The target was protein BTH_I0359 from Burkholderia thailandensis.

Target sequence: MQMIYNSPNYCVVEFPPQDGHHAMNSGGYEIVDKNAQREIFIDGELAARFREHVKQLIQAEPSLDEVDEFLGQFDSLMTQPVVLH

Starting antibody Fv, with heavy (HC) and light (LC) chains each numbered sequentially: VH: QVQLVQSGAEVKKPGASVKVSCKAFGYTFTSYRLHWVRQAPGQGLEWVGWIRPNSGNTNYAQKFQGRVTMTRDTSISTAYMELSRLRSDDTAVYYCARLFASPFGSGIWGQGTMVTVSS VL: DIQMTQSPSSVSASVGDRVTIACRASESIAIFLNWYQQRPGKAPQLLIYAFKTLHSGVPSRFSGSGSGTDFTLTINSLQPEDFATYYCQQNFYLTPTFGGGTKLEIK

In silico complex, binder last:
Amino acid sequence: MQMIYNSPNYCVVEFPPQDGHHAMNSGGYEIVDKNAQREIFIDGELAARFREHVKQLIQAEPSLDEVDEFLGQFDSLMTQPVVLH
Amino acid sequence: QVQLVQSGAEVKKPGASVKVSCKAFGYTFTSYRLHWVRQAPGQGLEWVGWIRPNSGNTNYAQKFQGRVTMTRDTSISTAYMELSRLRSDDTAVYYCARLFASPFGSGIWGQGTMVTVSS
Amino acid sequence: DIQMTQSPSSVSASVGDRVTIACRASESIAIFLNWYQQRPGKAPQLLIYAFKTLHSGVPSRFSGSGSGTDFTLTINSLQPEDFATYYCQQNFYLTPTFGGGTKLEIK
């Protein structure tokens, strides 16, 4: 796994595809809202569409504010608290 | 308060050019792409293009390639859209907007600028 | 190049009615759909982003649902100020596209 984005407001961790025993796993992403202390893990088709959007976004040379704006769209899907201790 | 304020209505003849301005208030102008969208009378919304204010980089819809030029002046937080070789079917309200929205706000549109192209 | 198809193109309804408006994308746009309200002579105003999240100040009678390619805007208990035109818009790509609009008229 690798942290691919880190701002004051969000971070994103990429989990590469794994040759697994059970299901085809195309990898996934953990998206963390640092201010809300909530997160989501995305995989499958949503992760594939996320990857496509991120590729397009990077090619357009976004500011950190634009990346945070994009990631903020996932806030309504974040159901898991980030703090487990 | 976040706001986009546009220049006033324009009346032009076919073949002329028009330049519309859009001044931003209440947010960091250079941080976010600014889009231009037009709406012909009684019609839907049509994307014209965007500008990155910090770099001046642009992306235009194919329909407008070669006729539209988007610029900005970061010292006064103002974007411009110039459309040349005007035709009667360019008659529309032209909006500047921040089209991406998030918990931080945005989804803000200017009030629109009516451009009328008539003989 | 994502085509956004709205239906119906117009609807007549009465105050207090419930209305649904559909929007279909030509390919999956995941969650990246906005809904706008446009009153006559005014600029569009954001209602919903990320397919279901209400923009600040939007009344709870508005709701969004769907995902992927099929999305719905629902307005419960219509009010006089809700008679307007509604647009969906994908922002999956940095080259956004809009639906053709749905005009909501008073019956």
């Amino acid at each position: 796994m690798q942290m691919i984005y880190n701002s004051p407001n969000y971070c994103v961790v990429e989990f590469p595809p794994q040759d697994g025993h059970h299901a085809m796993n195309s990898g996934g992403y953990e998206i963390v809202d640092k201010n809300a202390q909530r997160e989501i893990f995305i995989d499958g088709e949503l992760a594939a569409r996320f990857r496509e959007h991120v590729k397009q976004l990077i090619q357009a040379e976004p500011s950190l504010d634009e990346v945070d704006e994009f990631l903020g769209q996932f806030d309504s899907l974040m159901t898991q608290p980030v703090v487990l201790h | 308060q976040v706001q986009l304020v546009q220049s006033g209505a324009e009346v032009k003849k076919p073949g002329a050019s028009v330049k519309v301005s859009c001044k931003a208030f209440g947010y960091t102008f250079t941080s976010y792409r600014l889009h231009w969208v037009r709406q012909a009378p009684g019609q839907g919304l049509e994307w014209v293009g965007w500008i990155r204010p910090n770099s001046g980089n642009t992306n235009y819809a194919q329909k407008f390639q070669g006729r539209v030029t988007m610029t900005r002046d970061t010292s006064i937080s103002t974007a411009y859209m110039e459309l040349s070789r005007l035709r009667s079917d360019d008659t529309a309200v032209y909006y500047c907007a921040r089209l991406f929205a998030s918990p931080f706000g945005s989804g803000i549109w200017g009030q629109g600028t009516m451009v009328t192209v008539s003989s | 190049d994502i085509q956004m198809t709205q239906s119906p193109s117009s609807v007549s309804a009465s105050v207090g009615d419930r209305v649904t408006i559909a929007c279909r994308a030509s390919e999956s746009i995941a969650i990246f759909l906005n809904w706008y309200q446009q009153r006559p002579g005014k600029a569009p105003q954001l209602l919903i982003y990320a397919f279901k999240t209400l923009h600040s100040g939007v009344p709870s009678r508005f709701s969004g649902s769907g995902s992927g390619t099929d999305f719905t805007l629902t307005i419960n208990s219509l009010q006089p100020e809700d008679f307007a035109t509604y647009y969906c818009q994908q922002n999956f790509y940095l080259t956004p596209t809009f639906g053709g609009g749905t005009k909501l008229e008073i019956k």

All structures and outcomes described here were predicted by computation rather than measured.

## Variant 1: HC P103→R

HC P103, in CDR-H3, rested against target G72 and D75. Once P103→R was introduced, predicted binding was neither tighter nor weaker. The arginine formed a salt bridge with target D33 and hydrogen bonds to Y10 and G72, gains perhaps offset by losing proline's rigidity.

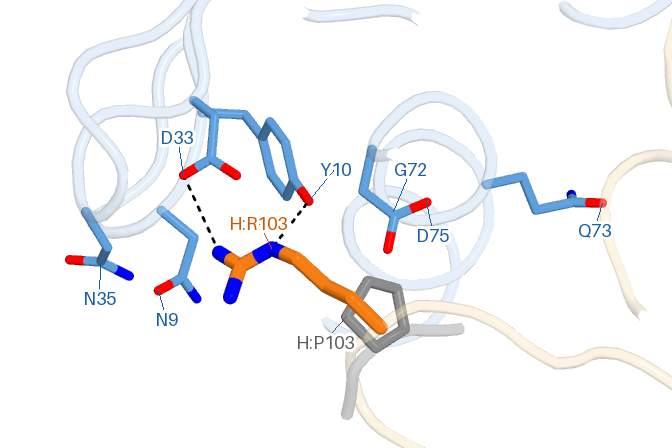
HC P103→R near target Y10, D33, G72 and D75, with the old side chain gray, the new one orange and target residues blue. Throughout, dashed lines are the polar contacts of just the one model drawn; the text counts only contacts that most of the models share.

## Variant 2: HC N57→K

HC N57, in CDR-H2, hydrogen-bonded to target E61. Engineered into the current lead, still the starting design, N57→K preserved predicted binding. Lysine made a salt bridge with E61, but HC R52 lost its hold on that residue, suggesting that one interaction simply replaced another.

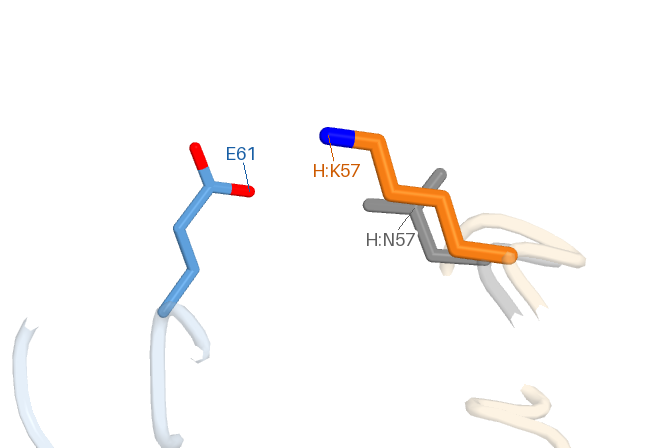
HC N57→K beside target E61.

## Variant 3: LC Y93→R

LC Y93, in CDR-L3, lay against target Q56. In the model, Y93→R looked neither better nor worse than the current lead. Arginine paired with target E52 but also approached target R49, so attraction and repulsion may have cancelled.

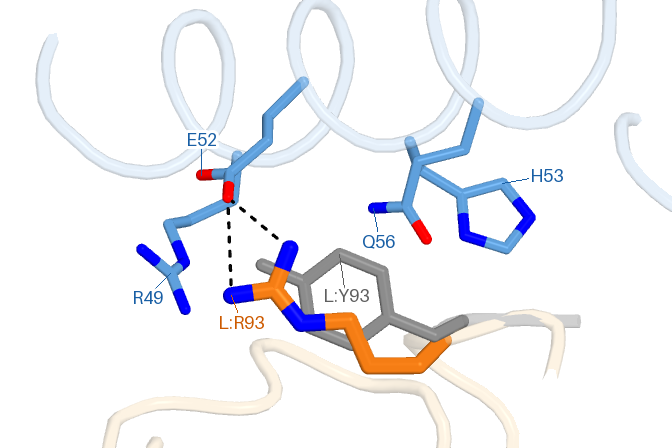
LC Y93→R with target R49, E52 and Q56.

## Variant 4: LC F32→L

LC F32, in CDR-L1, contacted target F70, Q73 and F74. Swapped into the current lead, F32→L did not appreciably alter computed binding. Leucine lost F74 but kept the other contacts, so a smaller hydrophobic side chain apparently sufficed.

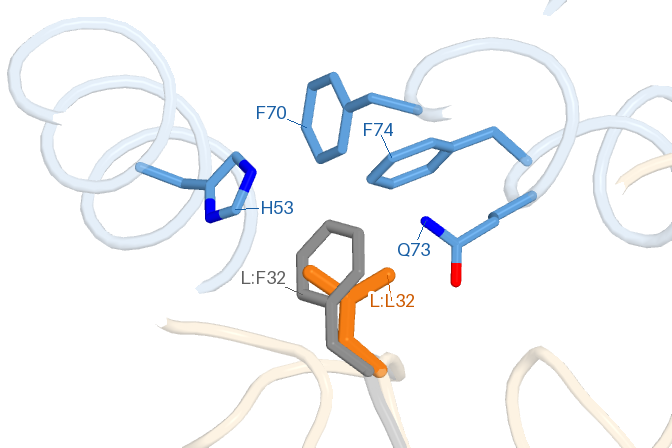
LC F32→L with target F70, Q73 and F74.

## Variant 5: LC Y93→E

Glutamate replaced the LC tyrosine that leaned on target Q56. With Y93→E in place, the antibody was predicted to be probably a weaker binder. Glutamate only grazed target H53 and Q56, and LC E27 lost its salt bridge to target R49. An acid may be poorly suited to a position so near target E52.

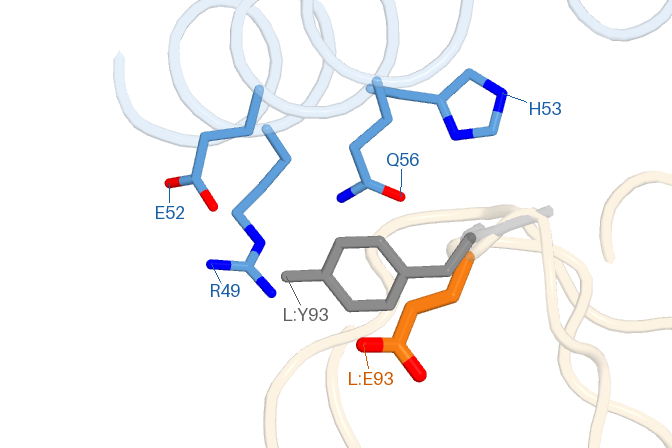
LC Y93→E with target R49, E52, H53 and Q56.

## Variant 6: LC A30→V

LC A30, in CDR-L1, touched target R49. Built into the current lead, A30→V maintained modelled binding. Valine also reached target L46, but LC S28, F92 and L94 each lost some packing, which may have balanced the gain.

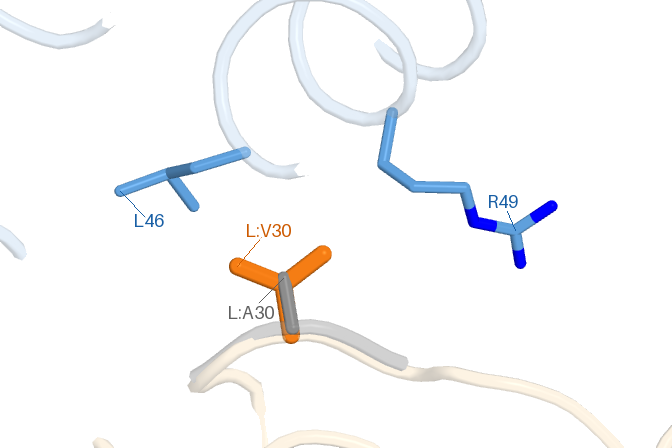
LC A30→V beside target L46 and R49.

## Variant 7: LC S28→H

LC S28, in CDR-L1, met target R49 through packing and a backbone hydrogen bond. The S28→H variant looked like a better binder in the prediction and became the current lead. Histidine kept both interactions and added contact with target E45, so its ring plausibly helped by covering more of that helix.

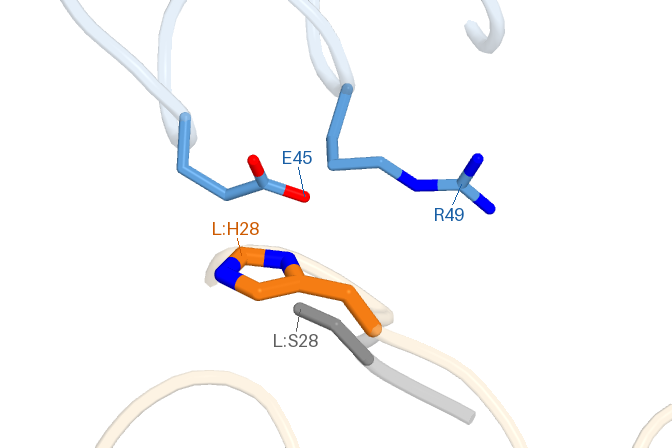
LC S28→H beside target E45 and R49.

## Variant 8: HC R52→N

HC R52, in CDR-H2, lay against target E61, forming a salt bridge and a hydrogen bond to its backbone. Swapped into the current lead, R52→N boosted predicted binding and was kept. Asparagine hydrogen-bonded to the backbone of both target A60 and E61, while HC W50 and N57 gained contacts there. A short polar side chain probably fitted this spot better, even without the salt bridge.

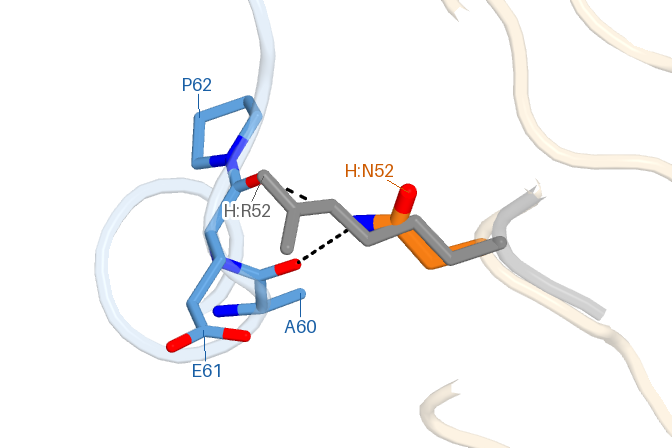
HC R52→N with target A60, E61 and P62.

## Variant 9: HC F100→G, HC G107→A, LC Y93→R

In CDR-H3, HC F100 touched target E69 and HC G107 had no stable target contact; LC Y93 met target Q56. Once all three substitutions were introduced, the modelled antibody became a tighter binder, and they were carried forward.

HC G100 scarcely reached E69, and HC A107 made no lasting contact. LC R93 kept Q56 and paired with target E52, though close to R49. HC S102 gained contact with target G72, and LC L94 with Q56. The loops may have settled more favorably, but no single substitution could be credited.

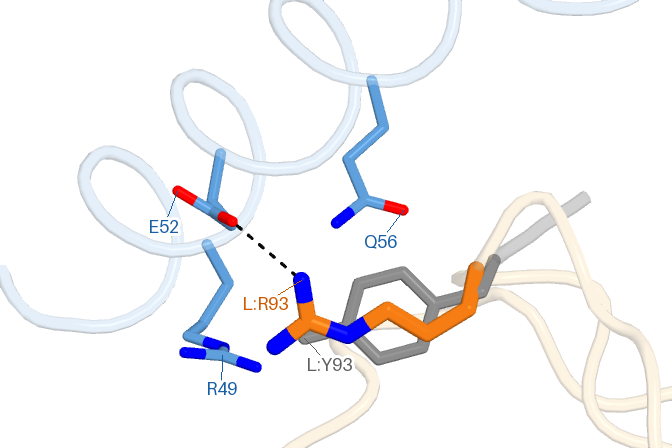
LC Y93→R with target R49, E52 and Q56.

## Variant 10: HC R98→K, LC A50→L, LC T53→H

HC R98, in CDR-H3, formed a salt bridge with target E69. In CDR-L2, LC A50 touched target Q73 and LC T53 hydrogen-bonded to target S76. Engineered into the current lead, these substitutions loosened predicted binding and were dropped.

Those interactions survived, and the leucine and histidine added target F74 and L77, respectively. Elsewhere, however, HC R33, P103 and F104 lost packing against target A60, D75 and Y10. The bulkier LC residues may have shifted the fit, although the lysine could also have been responsible.

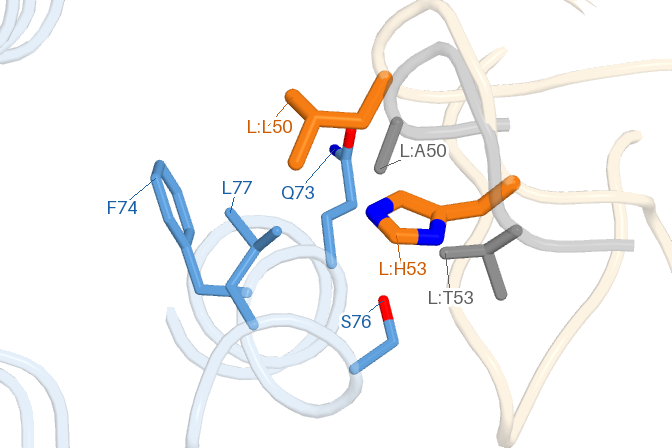
LC T53→H and A50→L with target Q73, F74, S76 and L77.

## Variant 11: HC N52→R, HC P103→R, LC R93→T

HC N52 bonded to the target backbone at A60 and E61, HC P103 touched target G72 and D75, and LC R93 engaged target E52 and Q56. In the model, this variant looked like a far worse binder than the current lead and was set aside.

HC R52 paired with target E66 but lost the E61 hydrogen bond, as did HC N57. HC R103 bridged to target D33 and D75, while LC T93 hardly reached the target. Undoing the earlier gain at HC 52 was a likely contributor, though it was not isolated here.

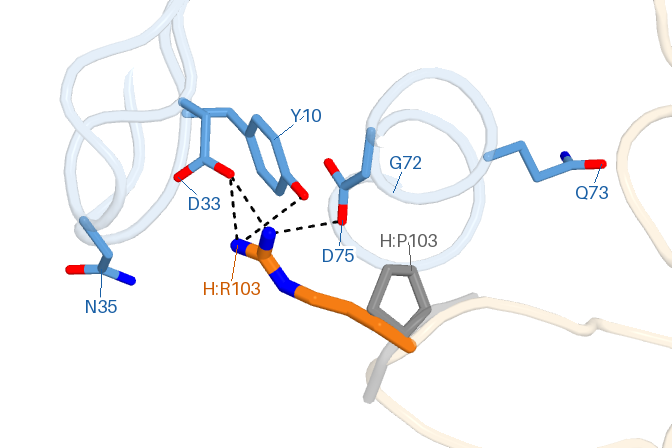
HC P103→R with target Y10, D33 and D75.

## Variant 12: HC P103→K

Lysine replaced the HC proline lying against target G72 and D75. Swapped into the current lead, P103→K left expected binding about the same. It formed salt bridges with target D33 and D75, which perhaps only repaid the cost of stripping water from the charges.

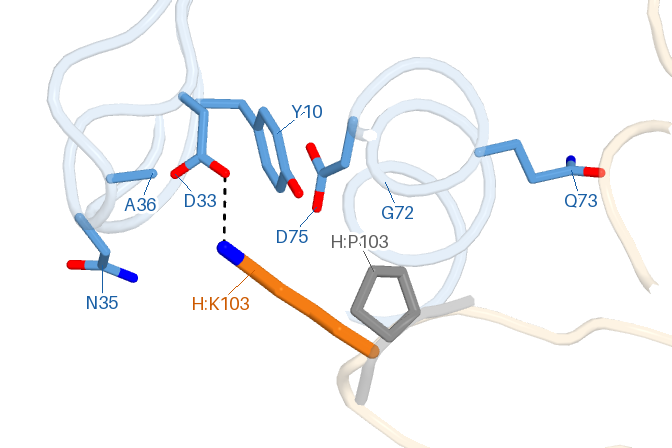
HC P103→K with target D33, G72 and D75.

## Variant 13: LC R93→T

LC R93 paired with target E52, touched Q56 and sat near R49. Once R93→T was introduced alone, computed binding became neither tighter nor weaker. Threonine retained Q56 and shed both the attraction and the repulsion, suggesting that arginine's charge brought little net benefit.

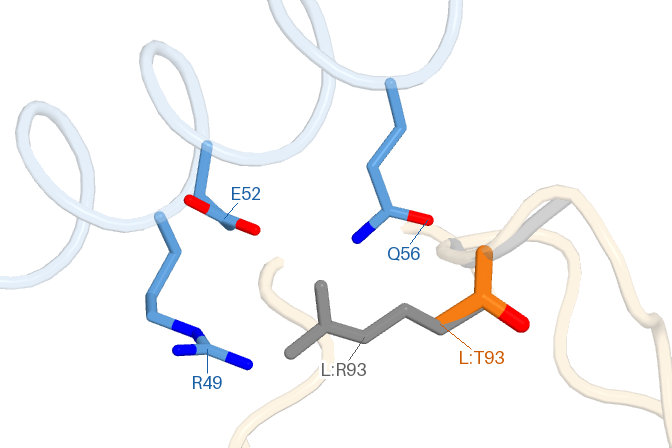
LC R93→T with target R49, E52 and Q56.

## Variant 14: HC N57→H, HC P103→Y, LC H28→D

HC N57 hydrogen-bonded to target E61, HC P103 met target G72 and D75, and LC H28 covered target E45 and R49. Engineered together into the current lead, the substitutions preserved predicted binding.

HC H57 kept its hydrogen bond, and HC Y103 made new ones to target Y10, D33 and D75. LC D28 held R49 but brought a like charge near E45. Gains and losses may have cancelled, or each may have been small.

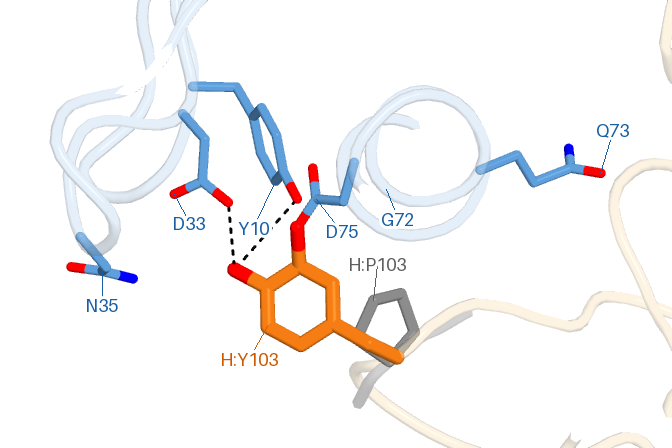
HC P103→Y with target Y10, D33 and D75.

## Variant 15: HC G100→H

HC G100 only brushed target E69. The modelled G100→H variant looked no better or worse than the current lead. Histidine restored packing against E69 while HC S102 lost target G72, suggesting little net reward for a ring here.

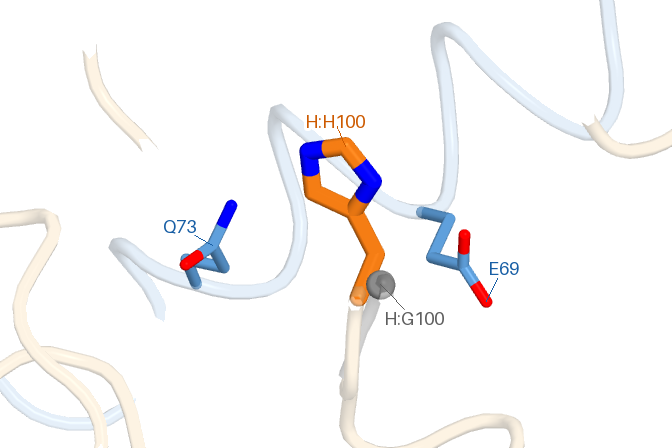
HC G100→H beside target E69 and Q73.

## Variant 16: HC P103→R

HC P103 still rested on target G72 and D75. Swapped alone into the current lead, P103→R did not noticeably change predicted binding. Arginine hydrogen-bonded to target Y10 and bridged to D33 and D75, again perhaps at a cost in rigidity. Since LC R93→T was also neutral alone, the large loss in variant 11 likely came from HC N52→R or from the combination.

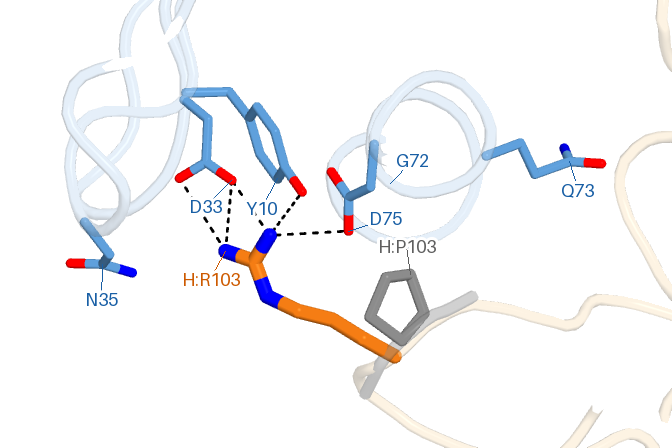
HC P103→R with target Y10, D33, G72 and D75.

## What the predictions favored

The best design was variant 9, carrying HC R52→N, F100→G and G107→A with LC S28→H and Y93→R. It was predicted to bind far better than the starting antibody.

Final sequence: VH: QVQLVQSGAEVKKPGASVKVSCKAFGYTFTSYRLHWVRQAPGQGLEWVGWINPNSGNTNYAQKFQGRVTMTRDTSISTAYMELSRLRSDDTAVYYCARLGASPFGSAIWGQGTMVTVSS VL: DIQMTQSPSSVSASVGDRVTIACRASEHIAIFLNWYQQRPGKAPQLLIYAFKTLHSGVPSRFSGSGSGTDFTLTINSLQPEDFATYYCQQNFRLTPTFGGGTKLEIK

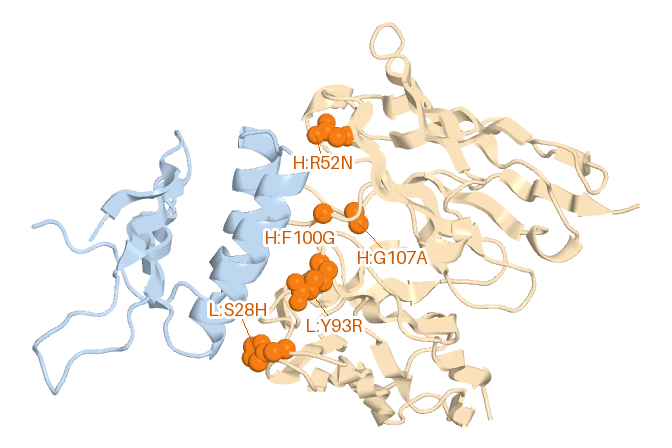
The final complex, with the target pale blue, the binder pale orange and side chains that differ from the start as orange spheres.

The predictions favored polar and basic HC residues against the target's acidic stretch: HC S31 at D65, HC R33 at E66 and HC R98 at E69. Hydrophobic LC residues covered the neighboring helical surfaces, with LC I31 and F32 against target F70, F74 and L77, and LC F92 against target R49, E52 and H53. Most of these roles were inferred from contacts alone.

The clearest preferences were for a short hydrogen-bonding asparagine at HC 52 and a histidine ring at LC 28. HC G100, HC A107 and LC R93 were supported only as a group. HC 57 and 103 and LC 30 and 32 tolerated the alternatives tried, and extra salt bridges there brought no predicted gain. The models argued against arginine at HC 52, probably against glutamate at LC 93, and against combining bulkier LC 50 and 53 side chains with lysine at HC 98.